Editing a nanobody against a bacterial 3-keto-disaccharide hydrolase domain-containing protein

Target sequence: MLLKSLTLRFYALSLGIMVANSLAAADNDGYTAIFNGKNMEGWKFFFDPKAPKDIDTSKNCTVKEGAIICSGKPTGFFYTEKSFTNYVLEYEWRFPVGSKPESNSGCLVHMQEPFNKNFPRSLEPQGRYLNHGKIFPIGLGKEEYSNLKFDQELLTKQLKPMGEWSKTEVTCQADGLVKVKVNGVQVSECQSVLKSGPIGFQSEQSEVHFRNIRLKQLP

Starting nanobody sequence: QVQLVESGGGMVQPGGSLRLSCAASGFTDGVYEYSWVRRAPGKGPEWVSTIEDVYDDTSYAESVEGRFTISRDNAKNTLYLQMNSLKPEDTALYYCAKKLRGGLFGSNGYWGQGTQVTVSS

Predicted starting complex, target first:
């Protein structure tokens, strides 16, 4: 009697888990979540070393209703421990209702150590509201990138009001080509000598929200 | 070591022109924003103009827009401010400033010692 009951519970658990995971993975998505939707487990943090030491950094990025809420105070970034190459990164972002047009955030790809002072060597699809997706080659000399392009007019047409979610895709090809789409429209690209590294997200003095951070490996 | 040295100030009559230069040395890695900031007698610092060194995007304070032009010469590592149609209220000590461009840190930049511009009859 007890052994049969235990067996039934085990089957139901296995079936439920396998069905959910199998259907989500098989549904032509190709993406793997790198944010779990619940907490910041698996993410590393860097905060401005000049920030007041009495600031409770545990409140800087919190998770609420499947979204990361970053205060931007202190300035900092959260990043993956794992490095990635040859992928599409997809994430959703917004600034709260009432935010100023100059509100700022960022995405960092191909981050290079050390992460201990100054902005890390990386490519930044910028997260400032008015020019979201504009790529900045942080810590790269002029000979380390080429074909730097950004279309402000196209981006402006894609901007949604404060409080509304937007979607950004960052394609990082194995050869160092980086492309950014905002709400389905490519707005920027850059060829870089950097081809791999951790992925990070920054907040800087402005509250910013992130959700649905997912990654698809390219063939 | 980063150093910024301003030059090109002087005395000029209203309606005249001056070109300020800022020679930069000791720069290494990074993406930077370069600014002109001025301090009039008895007043605090006032932002004048900014250029960033990746896209060469420029911006100006409303009080100088249409009269002043910021530019860079990458080969000479030099920042310029062309000032036209000068007014007495443009009289100030002009500083160039450099700030590391990146989304993470609004750190204090580097400053020169300034060059005096005097607009008077």
């Amino acid at each position: 009697m007890l052994l049969k009951s235990l067996t039934l519970r085990f089957y139901a658990l296995s079936l439920g888990i396998m069905v959910a995971n199998s259907l989500a993975a098989a549904d032509n998505d190709g993406y793997t979540a790198i944010f779990n939707g619940k907490n910041m487990e698996g993410w590393k943090f860097f905060f401005d070393p000049k920030a007041p030491k009495d600031i409770d950094t545990s409140k800087n990025c919190t998770v609420k209703e499947g979204a990361i809420i970053c205060s931007g105070k202190p300035t900092g970034f959260f990043y993956t421990e794992k490095s990635f190459t040859n992928y599409v990164l997809e994430y959703e972002w917004r600034f709260p209702v009432g935010s100023k047009p100059e509100s700022n955030s960022g995405c960092l790809v191909h981050m290079q150590e050390p992460f201990n002072k100054n902005f890390p060597r990386s490519l930044e699809p910028q997260g400032r509201y008015l020019n979201h997706g504009k790529i900045f080659p942080i810590g790269l000399g002029k000979e380390e990138y080429s074909n730097l392009k950004f279309d402000q007019e196209l981006l402006t047409k894609q901007l949604k009001p404060m409080g509304e979610w937007s979607k950004t895709e960052v394609t990082c090809q194995a050869d160092g080509l980086v492309k950014v789409k905002v709400n389905g429209v490519q707005v920027s690209e850059c060829q870089s000598v950097l081809k791999s590294g951790p992925i990070g997200f920054q907040s800087e003095q402005s509250e910013v929200h992130f959700r649905n951070i997912r990654l698809k490996q390219l063939p | 070591q980063v150093q910024l040295v301003e030059s090109g100030g002087g005395m000029v009559q209203p309606g005249g022109s001056l070109r300020l230069s800022c020679a930069a040395s000791g720069f290494t890695d990074g993406v930077y924003e370069y600014s002109w900031v001025r301090r009039a007698p008895g007043k605090g610092p006032e932002w004048v103009s900014t250029i960033e060194d990746v896209y060469d995007d420029t911006s100006y304070a409303e009080s100088v827009e249409g009269r002043f032009t910021i530019s860079r010469d990458n080969a000479k590592n030099t920042l310029y401010l062309q000032m036209n149609s000068l007014k007495p209220e443009d009289t100030a000590l002009y500083y160039c400033a450099k700030k590391l461009r990146g989304g993470l840190f609004g750190s204090n930049g580097y400053w020169g010692q300034g060059t005096q511009v005097t607009v008077s009859s």

The site combines a target strand, K134 to I138, with neighboring loops. The nanobody's CDR2 lies against the strand, while its CDR3 reaches the target's aromatic F46, F77 and F119. Numbering runs sequentially along each chain rather than by an antibody scheme.

Every structure and binding outcome here is computed, not measured. Each variant is made from the best design so far, called the reference, and compared with it. Edited residues always belong to the binder, and their contact partners to the target.

The first variant combines D29L, D57R and L104F. D29 grazes target G139, D57 forms a salt bridge with K134, and L104 rests against T75, G76, F77 and F119. Predicted association is strongly disfavored relative to the reference, and no reliable pose emerges. Arginine facing K134 could turn attraction into repulsion, though the edits cannot be separated.

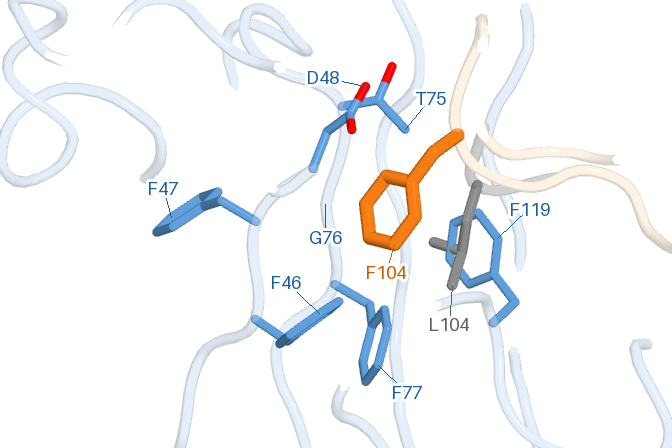
L104F near target F46, T75, F77 and F119, with the old side chain gray, the new one orange and target residues blue. Only one of the repeated predictions is pictured each time, with dashes for its possible hydrogen bonds; the text follows the consensus of the predictions, so the two can differ.

L104M changes only that CDR3 leucine beside target F77 and F119. When it is introduced, predicted binding holds steady, and the edit is not kept. Methionine still meets both rings and reaches Q202, so one flexible hydrophobic side chain seems able to replace another here.

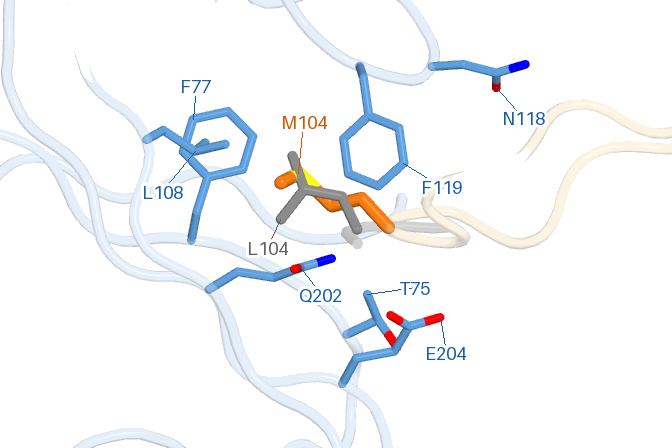
L104M among target T75, F77, F119 and Q202.

E52D, D53G and Y55P all fall in CDR2. E52 brushes target F136, and D53 has a backbone hydrogen bond with K142. Y55 lies against K134, I135, F136, L148 and F150 and hydrogen-bonds to the I135 backbone. The edits produce a large loss in predicted binding, leaving no dependable pose. Losing the ring is a plausible cause, and glycine and proline may also reshape the loop.

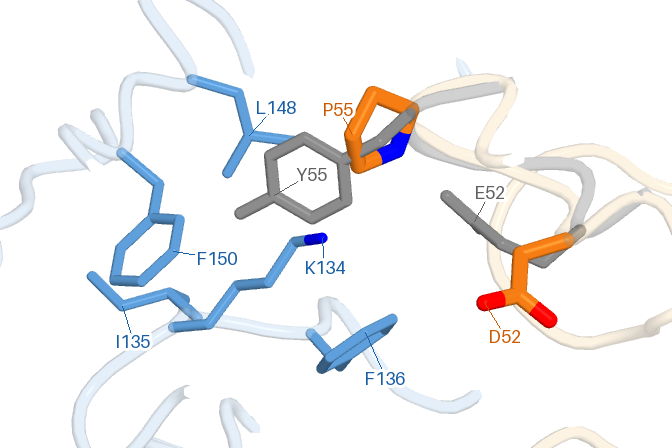
Y55P and E52D laid onto the reference pose, near target K134, I135, F136 and F150.

G102K adds a long, positive side chain where CDR3 only skims target F119 and E204. This sequence is predicted to bind about as tightly as the reference, which stays. The lysine forms a salt bridge with E124 and touches I138. The cost of desolvating a charge or losing glycine's flexibility may cancel these gains.

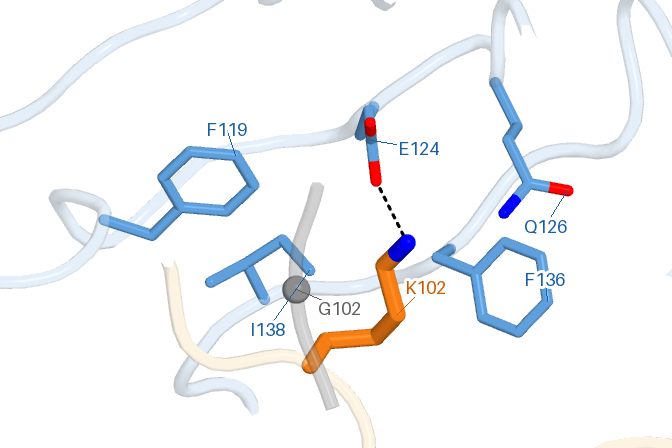
G102K with target F119, E124 and I138.

Y55F removes just the hydroxyl from the tyrosine that bonds to the target's I135 backbone. For this binder, modelled association is strongly disfavored, and its placement becomes uncertain. Since the ring remains, the hydrogen bond probably does much to anchor CDR2.

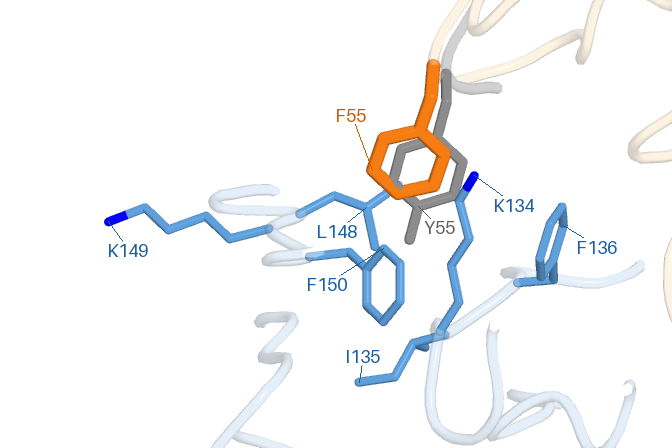
Y55F beside target K134, I135, F136, L148 and F150.

Y55W, L100E and R101K change that same tyrosine and two CDR3 residues: L100 lightly touches target N118, and R101 leans on F136. When they are introduced, predicted binding improves, and this variant becomes the reference.

The pose shifts. W55 keeps the I135 hydrogen bond, presumably through its indole NH, and covers K134, F136, L148, K149 and F150. E100 forms a salt bridge with K117, and K101 forms one with E124 while lying along F119 and I138. Binder E52 now rests on F136, and binder D29 meets G141 but nears the negative E144. A broader ring and complementary charges could both help, but no single edit can take the credit.

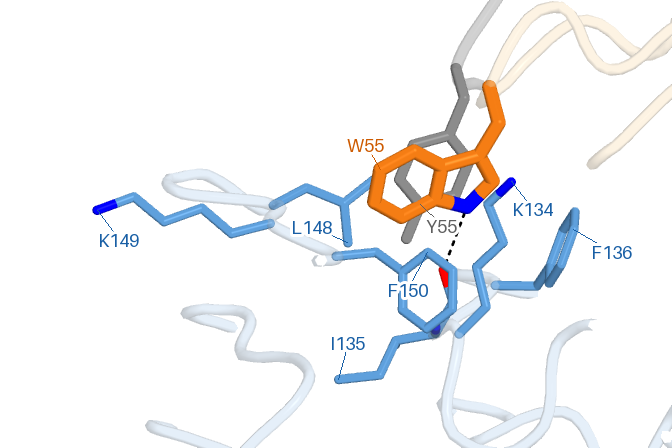
Y55W with target K134, I135, F136, L148, K149 and F150.

V31I enlarges a CDR1 valine that sits against target P137 and I138. The edit produces a loss in predicted binding. Isoleucine contacts F136 and P137 instead, and although binder L104 and F105 gain contacts, both CDR3 salt bridges disappear. The extra bulk may nudge the binder out of register.

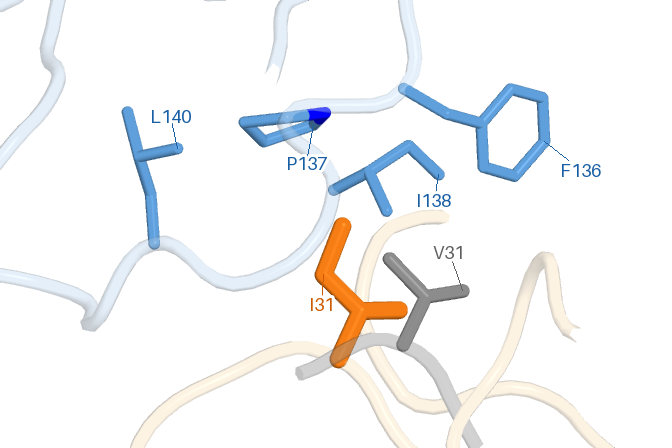
V31I beside target F136, P137, I138 and L140.

G30R replaces a glycine in faint contact with target G139 and L140. This sequence is expected to bind more loosely. Arginine finds no lasting partner, and the pose moves: binder D29 gains a backbone hydrogen bond with K142, but binder V31 and V54 lose packing on the strand. A large side chain may be hard to accommodate here.

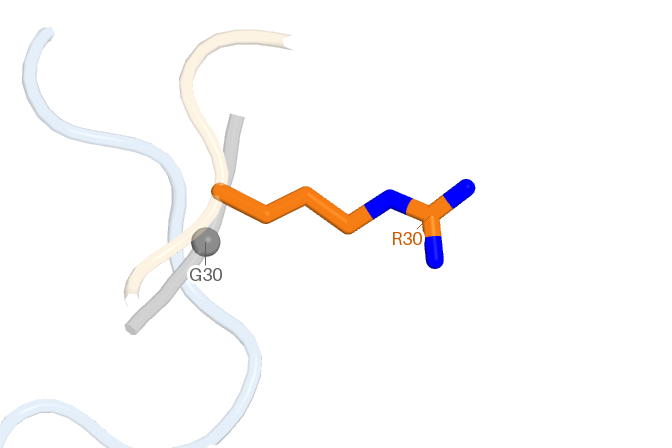
G30R, with the old binder laid onto the new pose and no target residue close enough to draw.

W55E puts a carboxylate in place of the ring that covers target F136, L148 and F150. Computed association is strongly disfavored, with no credible pose. Glutamate offers neither a broad nonpolar face nor a donor for the I135 backbone, and the variants at this position suggest that both are needed.

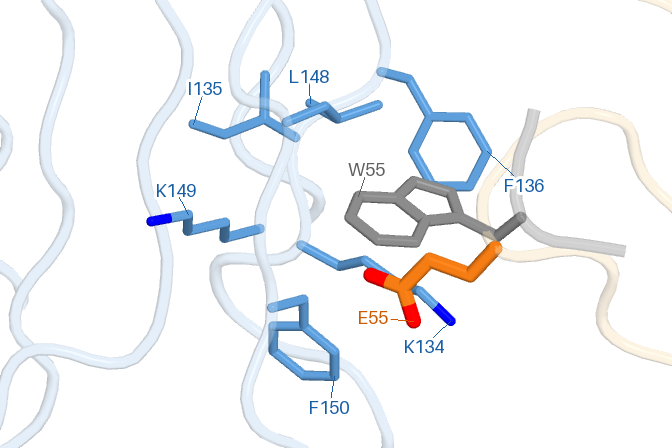
W55E laid onto the reference pose, near target I135, F136, L148 and F150.

E100R, G103N and L104R alter CDR3. E100 pairs with target K117, G103 has a backbone hydrogen bond with N118, and L104 now lies against D48, P49, K50 and K117. With these edits, predicted binding declines. Neither arginine holds a contact, N103 only grazes F119, and CDR1 loses some packing. Added positive charge probably suits this lysine-bearing surface poorly.

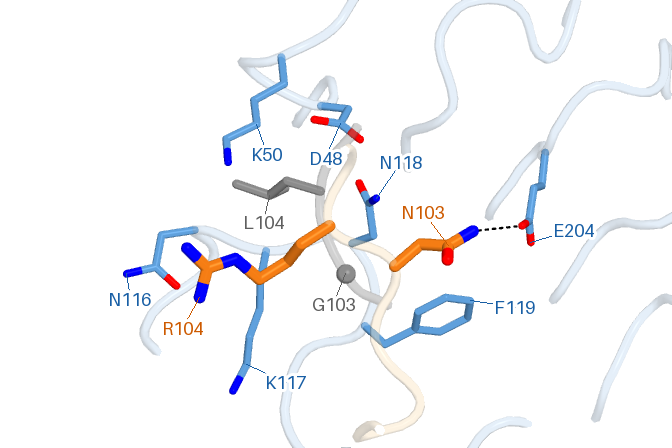
L104R and G103N near target D48, K50, K117, N118 and F119.

V31T, E52R and L104I span all three CDRs. V31 touches target P137 and I138, E52 touches F136, and L104 meets the D48 to K50 loop and K117. Together they produce a large loss in predicted binding. Without a trustworthy pose, contacts cannot explain it, though the charge reversal at 52 is one candidate.

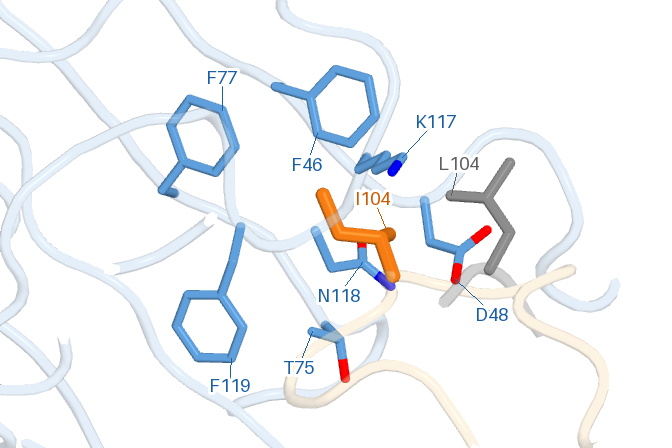
L104I laid onto the reference pose, near target F46, D48, K117 and F119.

G30I, E100Y and G102D replace the glycine near target G139, the partner of K117, and a glycine bonded backbone to backbone with N118. This sequence is predicted to bind far more loosely. In a shifted pose, I30 and D102 both meet F119, Y100 has no stable partner, and D102 sits near the negative E204. Repulsion and the missing salt bridge may both contribute.

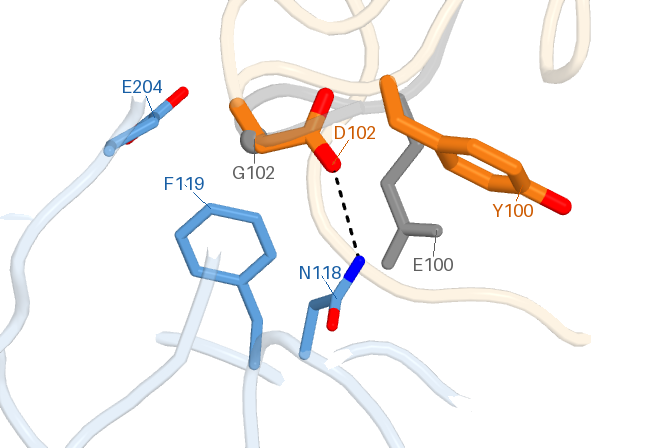
G102D and E100Y with target N118, F119 and E204, the old binder laid onto the new pose.

E100G, K101V and F105D change the partners of target K117 and E124, plus a phenylalanine that lies on K50, A51 and P52 and has a backbone hydrogen bond with D48. Modelled association is strongly disfavored. G100 and V101 make no persistent contact, and D105 merely brushes K117. Removing both salt bridges and a ring likely leaves CDR3 little to hold on with.

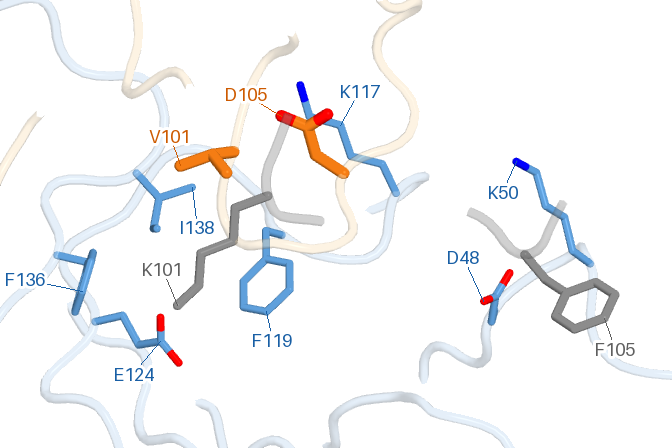
K101V and F105D near target D48, K50, K117 and E124.

G103N now appears alone, at the glycine whose backbone bonds to target N118. When it is introduced, predicted binding declines. Asparagine keeps no regular contact, and neighboring binder L104 loses its hold on D48 and K50. The loop may need a conformation that glycine adopts more easily.

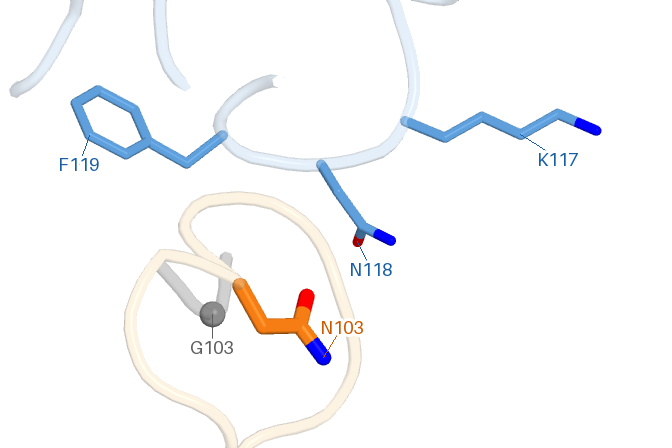
G103N beside target K117, N118 and F119.

E33Y replaces a CDR1 glutamate that has no consistent target contact. The edit produces a gain in predicted binding and is carried into the reference. Tyrosine has no consistent contact either, and binder V54 loses its packing on F136, so the contacts do not explain the gain. An indirect effect on loop shape or charge is possible.

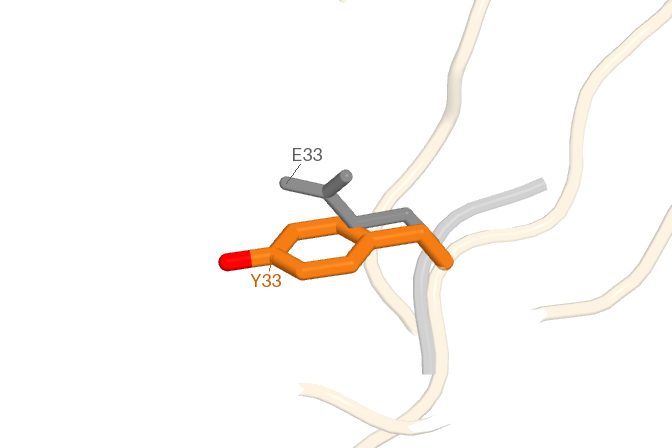
E33Y, with no target residue close enough to draw.

D29L, G30E and G102Q come together. In the reference, D29 rests on target L140 and G141 near E144, while G30 and G102 bond backbone to backbone with L140 and N118, respectively. This sequence is expected to bind far more loosely. The pose shifts, L29 loses contact, and E30 only skims G139. Q102 hydrogen-bonds to N118 and touches F119, but binder V31 and K101 lose packing on the strand. Replacing the glycines may disturb the fit of both loops.

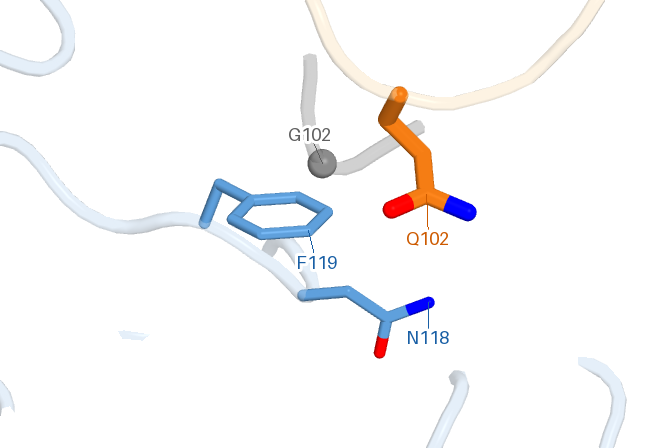
G102Q with target N118 and F119.

The best design overall carries E33Y, Y55W, L100E and R101K. Its interface is confidently modelled, and its predicted binding is far better than that of the starting nanobody.

Final sequence: QVQLVESGGGMVQPGGSLRLSCAASGFTDGVYYYSWVRRAPGKGPEWVSTIEDVWDDTSYAESVEGRFTISRDNAKNTLYLQMNSLKPEDTALYYCAKKEKGGLFGSNGYWGQGTQVTVSS

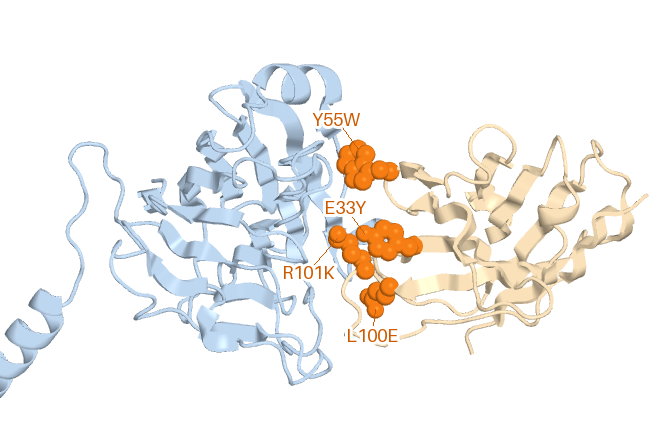
The whole final complex, with the target pale blue, the binder pale orange and side chains that differ from the start as orange spheres.

The predictions favor an aromatic hydrogen-bond donor at binder position 55, covering target F136, L148 and F150 while bonding to the I135 backbone. Tryptophan or tyrosine serves, whereas phenylalanine and glutamate do not. Around it they favor matched charges: binder D57 facing target K134, binder E100 facing K117, and binder K101 facing E124, although these positions were only edited in combination.

They also favor a compact valine at binder 31 against the strand, hydrophobic residues at 104 and 105 against the target's D48 to P52 loop, and tyrosine at 33 for reasons that remain unclear. Glycines at binder 30, 102 and 103 supply backbone hydrogen bonds to target L140 and N118, though 102 tolerates lysine in the starting design. The changes to avoid are extra bulk at 30, 31 or 103 and, more tentatively, removal or reversal of the paired charges. A new contact alone does not ensure better predicted binding, so each edit is best judged across the whole interface.